# Refining a nanobody against a DUF3572 domain protein, one replacement at a time

The target is a DUF3572 domain-containing protein from the bacterium Jannaschia, and the chain used here may be one domain of it. The site is built mostly from helices. It mixes nonpolar residues such as Val8, Leu11, Leu14 and Ile37 with acidic ones such as Asp4, Glu7, Glu19 and Glu42, and basic Arg34 and Arg38 lie toward one side.

Target sequence: MTQDHAEVIALGALGWLAEADLLDTFMSATGAERDAIRAAAESPEFLGAVLDFALMDDTWVRGICDAQNLSYDSLLRARAALPGGDLPHWT

The binder is a nanobody, a single antibody domain that reaches its target mainly through three loops, CDR1, CDR2 and CDR3. Residues are numbered sequentially along the chain, not by an antibody scheme.

Starting nanobody sequence: QVQLQESGGGLVQPGGSLRLSCAASGSIISISLVGWYRQAPGKQREPVAISKSEDVTVYAEPVKGRFTISRDNAQNKVYLQMNSLKPEDTAVYYCWLFDLGEAQASWGQGTQVTVSS

Backbone model:
Amino acid sequence: MTQDHAEVIALGALGWLAEADLLDTFMSATGAERDAIRAAAESPEFLGAVLDFALMDDTWVRGICDAQNLSYDSLLRARAALPGGDLPHWT
Amino acid sequence: QVQLQESGGGLVQPGGSLRLSCAASGSIISISLVGWYRQAPGKQREPVAISKSEDVTVYAEPVKGRFTISRDNAQNKVYLQMNSLKPEDTAVYYCWLFDLGEAQASWGQGTQVTVSS
Repeated sequence: MTQDHAEVIALGALGWLAEADLLDTFMSATGAERDAIRAAAESPEFLGAVLDFALMDDTWVRGICDAQNLSYDSLLRARAALPGGDLPHWT
Repeated sequence: QVQLQESGGGLVQPGGSLRLSCAASGSIISISLVGWYRQAPGKQREPVAISKSEDVTVYAEPVKGRFTISRDNAQNKVYLQMNSLKPEDTAVYYCWLFDLGEAQASWGQGTQVTVSS
């Protein structure tokens, strides 16, 4: 999966979190400010953090994947294609 | 609430081109993420292209190199130029806007694109 496609997926996840009223929860968990989200959305590193947050809850993952016609594995591959996501998987 | 209205859909043969337009209410596009999603028959909506800012765009793999998203902040419009169209591009195309200031997403009503011989 290209980083471009992974960023498209992560931007969609950010929009989904906002529609699901989870953006305040995201900001509390990461320390992000609402006013900083505009500039941060251009950053692949921030978009990786969006997916890290979304991956914490299976209900959120399902909502994002259903909204974007994605498999669960495709969402994980999107995280791996963004900065900081190329770490070894724990098995 | 931002209202979005798509236009420019239609029937086109494989290899053809279409240009979609999305008009937004208010002068909101300059401070928003804007993009296009599509929904094929029997499928969920999927992302196609997102403009992160005036100069920064990202594309889904199936459309990269064929589709170009652009914005016109002065006219408060977003465009999707679709070239080299394939039957698998057949879908309802939705304009999407995320107001980063209000943290609020908005959807258009959709425009049908049909690629068929």

Structures and outcomes alike are computed: each verdict reflects how a structure prediction model rates the variant's interface, not a measurement. Whether any of these designs really binds is unknown. Each design is compared with the reference, the best-rated one so far, which at first is the starting nanobody.

## Tyrosine 59 to histidine, with phenylalanine 98 to tyrosine

Once tyrosine 59 to histidine and phenylalanine 98 to tyrosine are introduced together, the predicted interaction between this binder and the target weakens. The reference is unchanged. In it, the backbone of binder Tyr59, in CDR2, hydrogen-bonds to target Asp4, while Phe98, in CDR3, rests against target Leu14, Gly15 and Ala18. The model cannot place either new side chain reliably. Tyrosine's added hydroxyl may suit the largely nonpolar surface under position 98 poorly, but the pair cannot show which replacement matters.

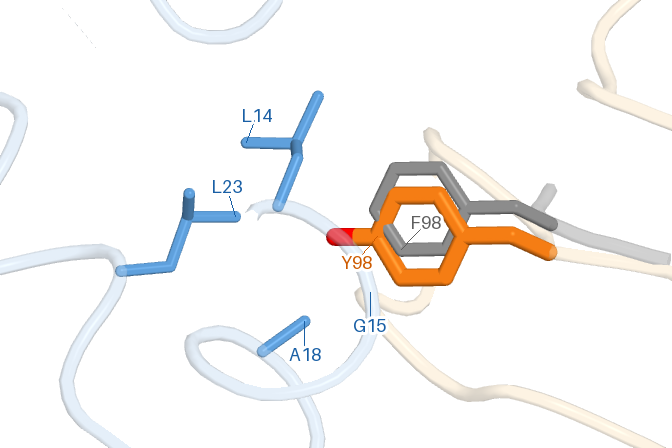
Phenylalanine 98 to tyrosine, with the old side chain in gray, the new one in orange and target Leu14, Gly15, Ala18 and Leu23 in blue. Each close-up shows one of several predicted models, with close polar atoms joined by dashes; the text counts only contacts that most of the models share.

## Valine 58 to tyrosine

If valine 58 is replaced with tyrosine, binding is predicted to go down, so the reference stays. Val58, in CDR2, touches target Asp4, Glu7 and Val8; Tyr58 keeps only Val8. Nearby, Ile50 loses Leu11, Lys52 loses its hydrogen bond to the backbone of Glu42, and the backbone bond from Tyr59 to Asp4 disappears. Tyrosine is probably too large for this spot, disturbing its neighbors.

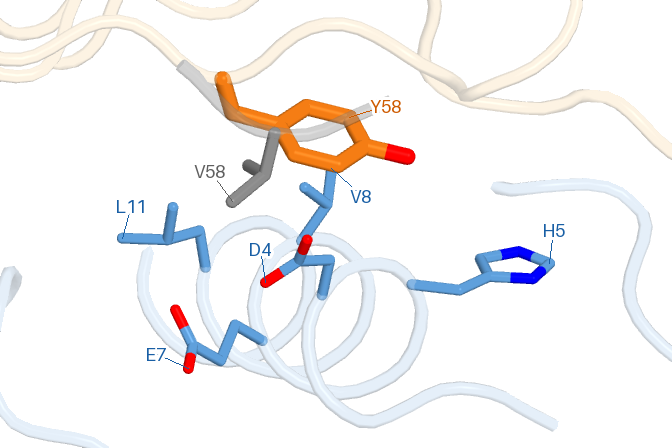
Valine 58 to tyrosine, beside target Asp4, His5, Glu7, Val8 and Leu11.

## Lysine 52 to tyrosine

Model output for lysine 52 to tyrosine: severely impaired predicted binding to the target. The reference remains in place. Lys52, in CDR2, does several jobs there: it forms a salt bridge with target Glu7, lies against Leu11 and Glu42, and hydrogen-bonds to the backbone of Glu42 through its side chain. The position of Tyr52 is uncertain, but tyrosine carries no positive charge to pair with Glu7, which is a likely part of the loss.

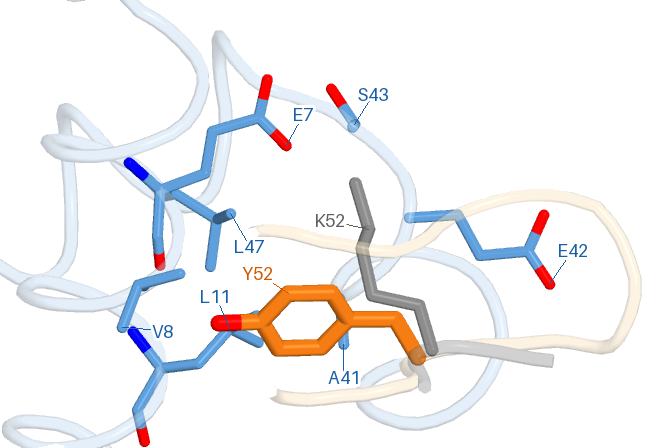
Lysine 52 to tyrosine, laid onto the earlier design's pose, with target Glu7, Val8, Leu11, Ala41, Glu42, Ser43 and Leu47.

## Lysine 52 to arginine

Predicted outcome of lysine 52 to arginine: it strongly destabilizes the complex with the target, and the reference is kept. This design preserves the positive charge that tyrosine removes, so it asks whether charge alone is enough beside target Glu7 and Glu42. By the model's estimate it is not. Arginine's larger, differently shaped end group may not fit where lysine does, though the new side chain is not placed with confidence and the contacts cannot settle the point.

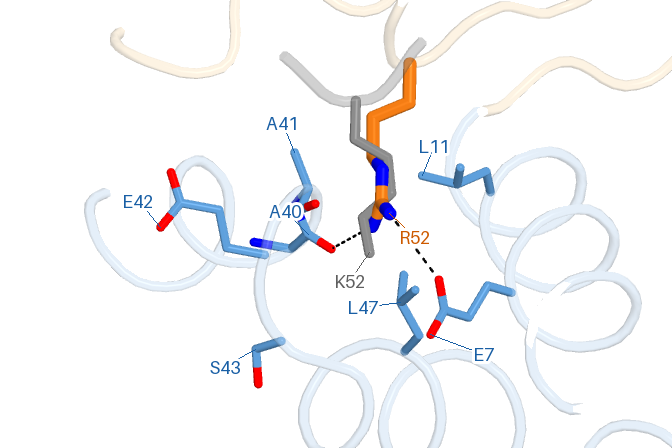
Lysine 52 to arginine, near target Glu7, Leu11, Ala40, Ala41, Glu42, Ser43 and Leu47.

## Serine 53 to proline

Taken on its own, serine 53 to proline appears to favor binding in the model, by a plain margin, and this design becomes the reference. The contacts do not explain why. Ser53, in CDR2, only grazes target Glu42, and Pro53 does no more. The visible change is next door, where binder Glu54 now lies against Glu42. That brings two negative charges close together, which would not by itself be expected to help.

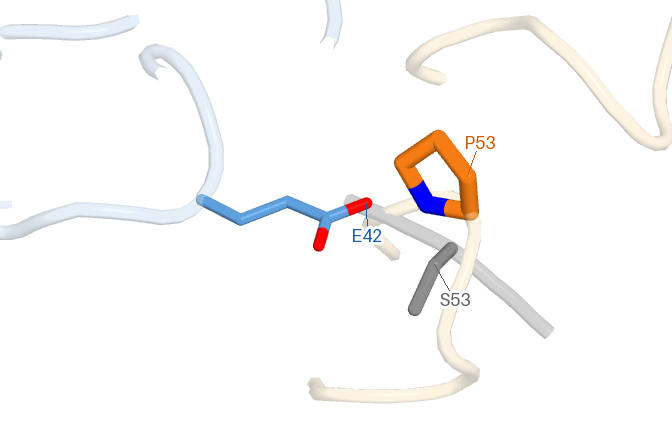
Serine 53 to proline, with target Glu42.

## Tyrosine 59 to tryptophan

Should tyrosine 59 to tryptophan be adopted, the target is predicted to be held about equally tightly. The proline 53 design remains the reference. The side chain of Tyr59 makes only light contact with target Asp4, His5 and Val8, and Trp59 does the same. Lys52 and Glu54 both lose their packing against Glu42, with no clear cost in the prediction. One large aromatic residue seems able to stand in for another here.

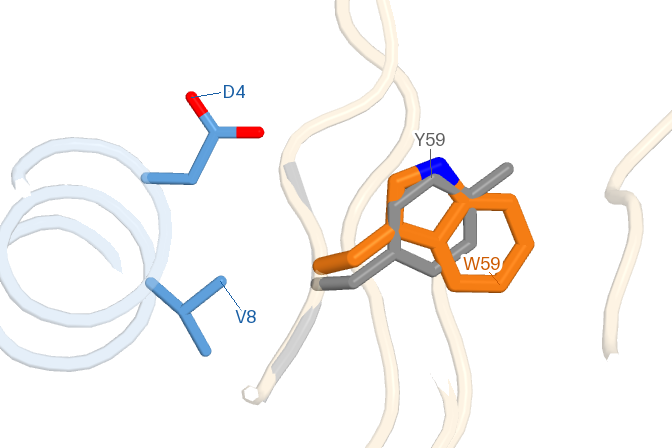
Tyrosine 59 to tryptophan, with target Asp4 and Val8.

## Leucine 100 to phenylalanine

Once leucine 100 to phenylalanine is introduced, the predicted interaction between this binder and the target strengthens by a large margin, and the design becomes the reference. Leu100, in CDR3, rests on target Arg38 alone; Phe100 reaches Ile37, Arg38 and Ala41. Elsewhere, Ile31 gains contact with Arg38 and Lys64 with Asp4, Glu54 no longer crowds Glu42, and Phe98 gives up Leu14. The likely reason is that a larger nonpolar side chain covers more of this surface.

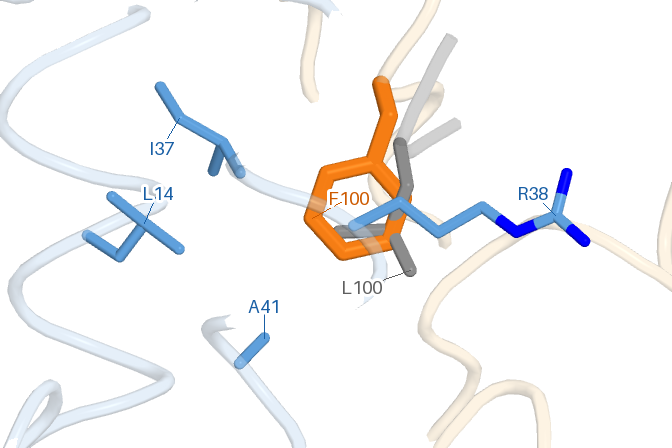
Leucine 100 to phenylalanine, with target Leu14, Ile37, Arg38 and Ala41.

## Phenylalanine 98 to isoleucine

If phenylalanine 98 is replaced with isoleucine, binding is predicted to go down sharply; the phenylalanine 100 design stays the reference. Phe98 there sits on target Gly15 and Ala18. Ile98 touches Leu14 and Gly15 instead, giving up Ala18. Farther away, Tyr59 loses its backbone bond to Asp4, Lys64 its contact with Asp4 and Phe100 its contact with Ala41, while Glu54 again nears Glu42. Isoleucine is nonpolar but smaller and not aromatic, so it probably fills this space less well.

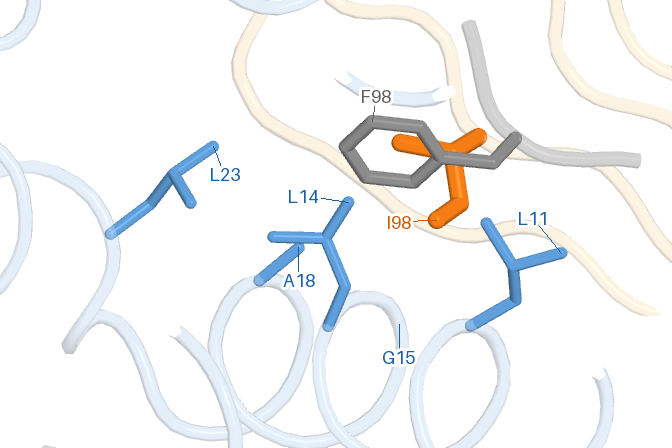
Phenylalanine 98 to isoleucine, with target Leu11, Leu14, Gly15, Ala18 and Leu23.

## Alanine 105 to glycine

Model output for alanine 105 to glycine: impaired predicted binding to the target, leaving the reference as it was. Ala105, in CDR3, packs against target Glu19. Glycine has no side chain beyond hydrogen, and only a faint contact remains. The hydrogen bond from binder Trp107 to Glu19 is lost too. Removing even one methyl group seems to loosen this edge of the interface.

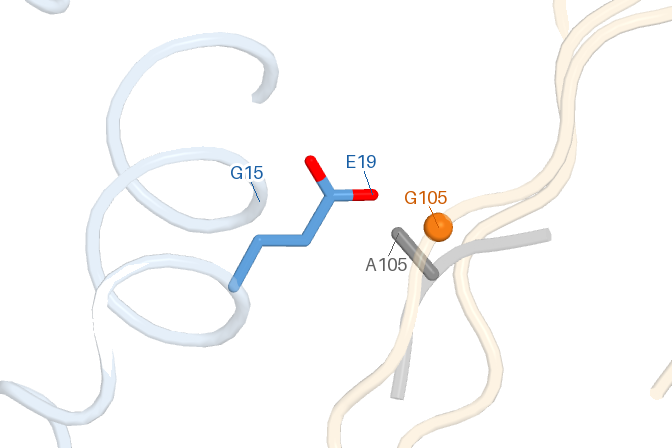
Alanine 105 to glycine, with target Gly15 and Glu19.

## Phenylalanine 98 to histidine

Predicted outcome of phenylalanine 98 to histidine: it strongly destabilizes the complex with the target, and the reference holds. The replacement puts a smaller, more polar ring where Phe98 meets target Gly15 and Ala18. The model gives no dependable position for His98, so its contacts cannot be read. Polarity is a reasonable suspect, because this part of the target offers mostly nonpolar surface.

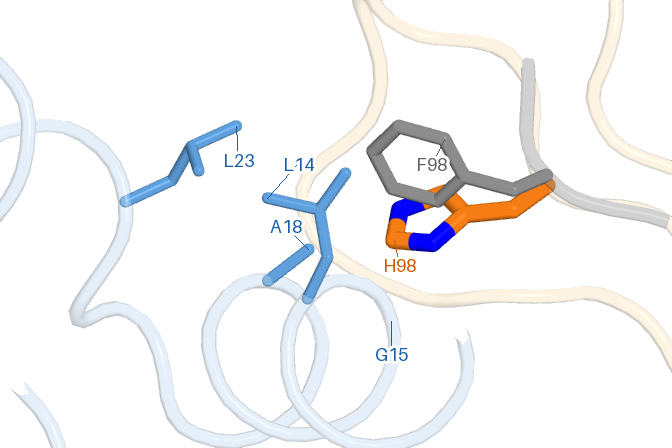
Phenylalanine 98 to histidine, laid onto the earlier design's pose, with target Leu14, Gly15, Ala18 and Leu23.

## Isoleucine 31 to arginine

Taken on its own, isoleucine 31 to arginine appears to disfavor binding strongly in the model, and the reference is retained. Ile31, in CDR1, packs against target Arg38, whereas Arg31 has only a marginal contact with it. Both side chains are positively charged, so repulsion between them is the likely explanation.

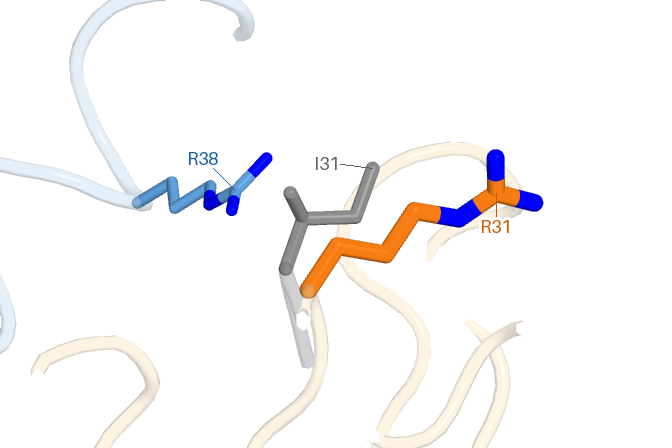
Isoleucine 31 to arginine, with target Arg38.

## Valine 58 to lysine, with alanine 105 to tryptophan

Should valine 58 to lysine and alanine 105 to tryptophan be adopted together, the target is predicted to be held much more weakly. The reference does not change. Val58 touches target Asp4, Glu7 and Val8, and Ala105 touches Glu19. On charge alone, a lysine near Asp4 and Glu7 might look attractive, yet the model places neither new side chain with confidence. The contacts therefore do not explain the loss, and it cannot be assigned to either replacement.

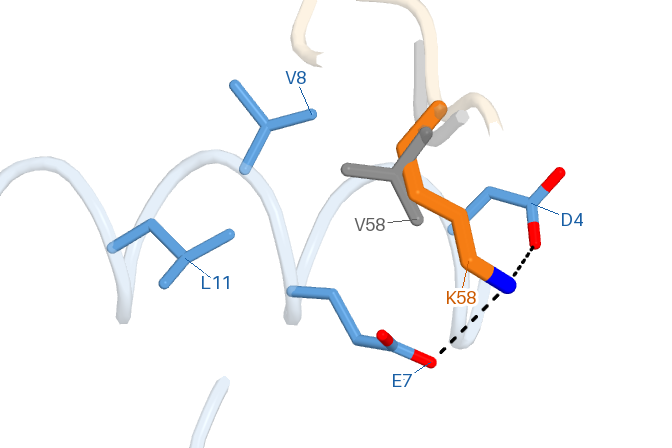
Valine 58 to lysine, with target Asp4, Glu7, Val8 and Leu11.

## Valine 56 to histidine

Once valine 56 to histidine is introduced, the predicted interaction between this binder and the target persists almost unaltered, and the reference is kept. Val56, in CDR2, barely meets target Glu42, and neither does His56 add anything substantial. A residue this peripheral probably has little influence either way.

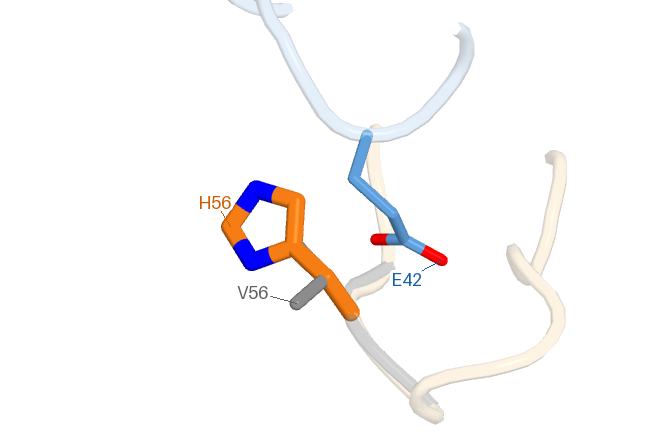
Valine 56 to histidine, with target Glu42.

## Isoleucine 50 to valine

If isoleucine 50 is replaced with valine, binding is predicted to go down, and the reference stays. Ile50, in CDR2, packs against target Val8 and Leu11. Val50 holds on to Leu11 but loses Val8, and neighboring Lys52 loses its own contact with Leu11. Valine is just as nonpolar but one carbon smaller, so it probably leaves the surface less well covered.

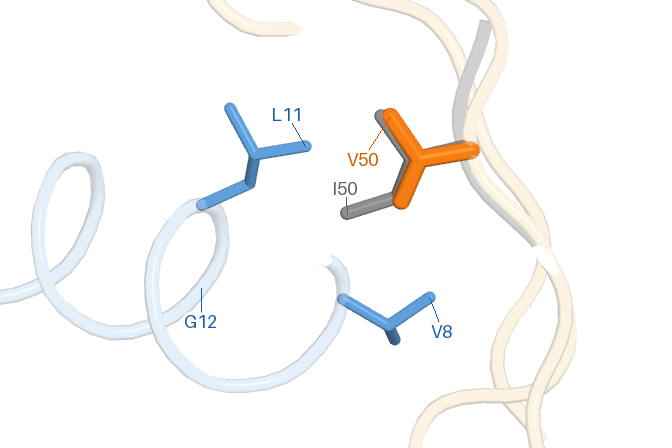
Isoleucine 50 to valine, with target Val8, Leu11 and Gly12.

## Phenylalanine 100 to tyrosine

Model output for phenylalanine 100 to tyrosine: severely impaired predicted binding to the target, so Phe100 stays in the reference. Tyr100 touches the same target residues, Ile37, Arg38 and Ala41. The losses lie in CDR2: Lys52 drops Leu11 and its hydrogen bond to the backbone of Glu42, and the backbone of Glu54 drops its bond to Glu42. Phe98 gains Leu23. The only chemical difference is a polar hydroxyl, which may be poorly accommodated here.

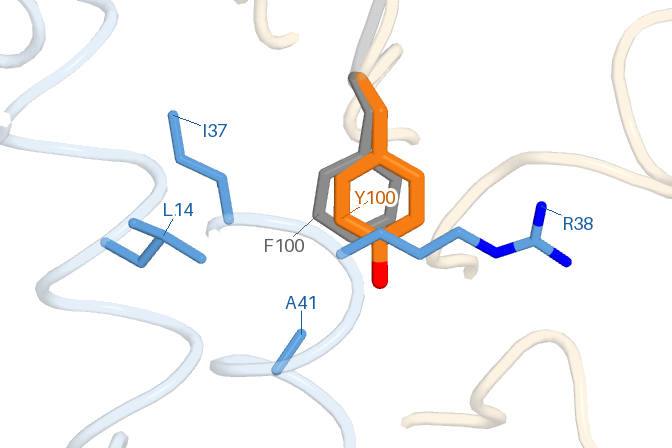
Phenylalanine 100 to tyrosine, with target Leu14, Ile37, Arg38 and Ala41.

## Tyrosine 59 to histidine, with alanine 105 to arginine

Predicted outcome of tyrosine 59 to histidine plus alanine 105 to arginine: the pair strongly destabilizes the complex with the target, and the reference is unchanged. Arg105 gains a salt bridge with target Glu19 and also touches Gly15. Against that, the backbone bond from position 59 to Asp4, the contact of Lys64 with Asp4 and the hydrogen bond from Trp107 to Glu19 all vanish. The new charge pair apparently does not repay these losses, and the two replacements cannot be judged separately.

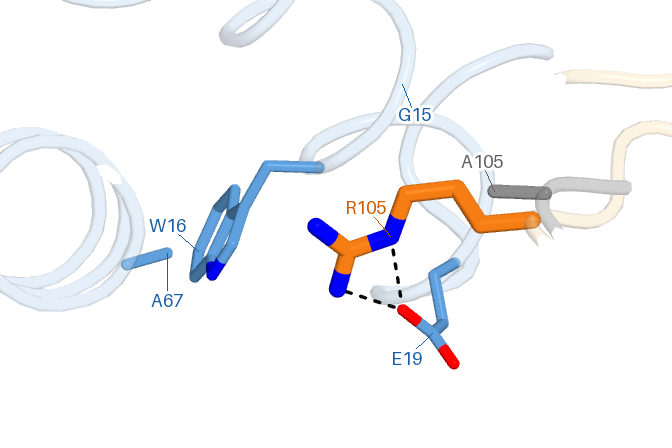
Alanine 105 to arginine, with target Gly15, Trp16, Glu19 and Ala67.

## Phenylalanine 100 to threonine

Taken on its own, phenylalanine 100 to threonine appears to disfavor binding in the model, and the reference remains. Thr100 touches only target Arg38, losing Ile37 and Ala41. Lys64 also loses Asp4, though Phe98 gains Leu14. Threonine is smaller and more polar than phenylalanine, so it probably covers too little of this surface.

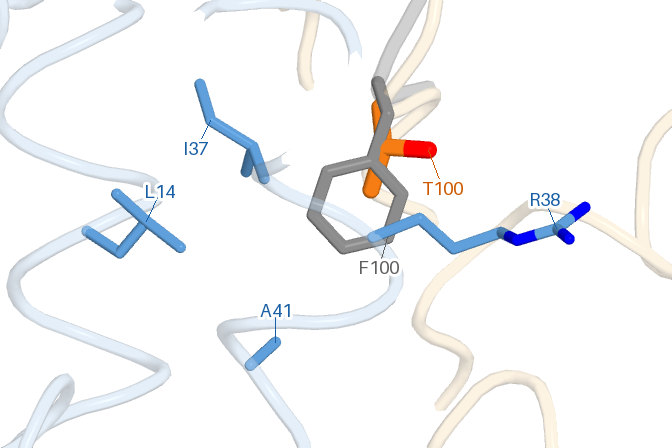
Phenylalanine 100 to threonine, with target Leu14, Ile37, Arg38 and Ala41.

## Glutamate 54 to serine, with alanine 103 to leucine

Should glutamate 54 to serine and alanine 103 to leucine be adopted together, the target is predicted to be held more tightly, by a plain margin, and this design becomes the reference. Ser54, in CDR2, keeps the backbone bond to target Glu42 and adds another hydrogen bond to it, without glutamate's negative charge. Leu103, in CDR3, packs on Leu23 and Arg34, which Ala103 only brushes. Phe98 gains Leu14 and the backbone of Gly101 bonds to Arg34, while Lys52 loses Leu11. Less charge repulsion and more nonpolar cover may both contribute, but their shares are unknown.

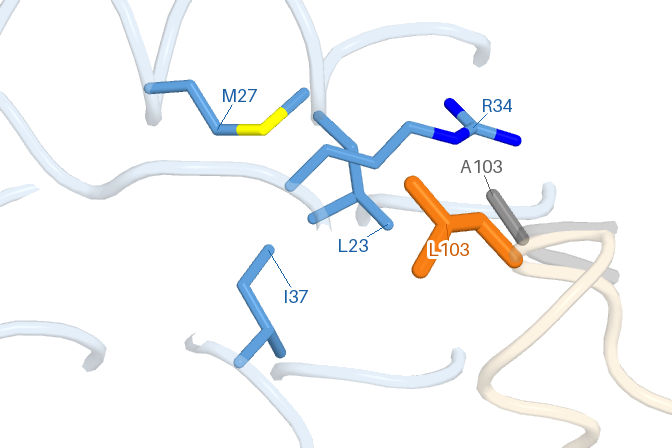
Alanine 103 to leucine, with target Leu23, Met27, Arg34 and Ile37.

## The final design

The last reference is the best overall, and it is predicted to be far better than the starting nanobody. It carries four replacements: serine 53 to proline, glutamate 54 to serine, leucine 100 to phenylalanine and alanine 103 to leucine.

Final nanobody sequence: QVQLQESGGGLVQPGGSLRLSCAASGSIISISLVGWYRQAPGKQREPVAISKPSDVTVYAEPVKGRFTISRDNAQNKVYLQMNSLKPEDTAVYYCWLFDFGELQASWGQGTQVTVSS

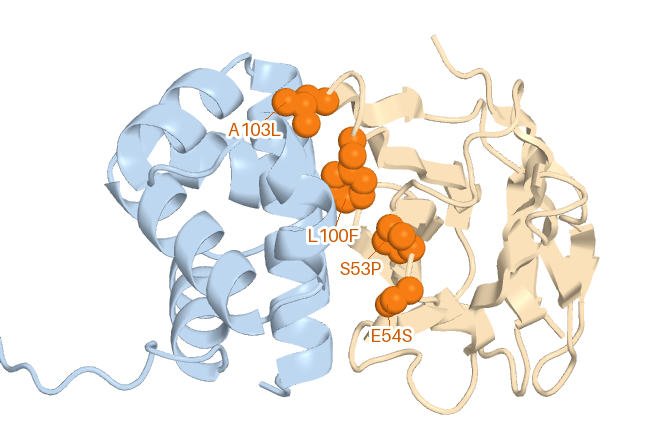
The whole final complex, with the target in pale blue, the binder in pale orange and the side chains that differ from the start as orange spheres.

## What this target wants from a binder

The predictions favor large, purely nonpolar aromatics at two CDR3 positions. At 100, phenylalanine outranks leucine, tyrosine and threonine over target Ile37, Arg38 and Ala41. At 98, it outranks isoleucine and histidine, and tyrosine appears only in a losing pair.

Position 52 calls for lysine specifically. It pairs with target Glu7 and reaches the backbone of Glu42, and even arginine is predicted to be a poor substitute.

Compact nonpolar residues suit the surrounding positions: isoleucine at 50 rather than valine, and valine at 58 rather than tyrosine. Isoleucine at 31 is favored over arginine, which faces target Arg38. Alanine at 105 is favored over glycine; larger residues there were tried only in losing pairs.

Proline at 53 is favored for reasons the contacts do not show. Serine at 54 and leucine at 103 are favored only as a pair. Positions 56 and 59 tolerate histidine and tryptophan respectively, though histidine at 59 occurs only in losing pairs.

What to avoid, on these predictions, is positive charge facing Arg38, polar groups at 98 and 100, and trust in a new salt bridge to make up for contacts lost elsewhere.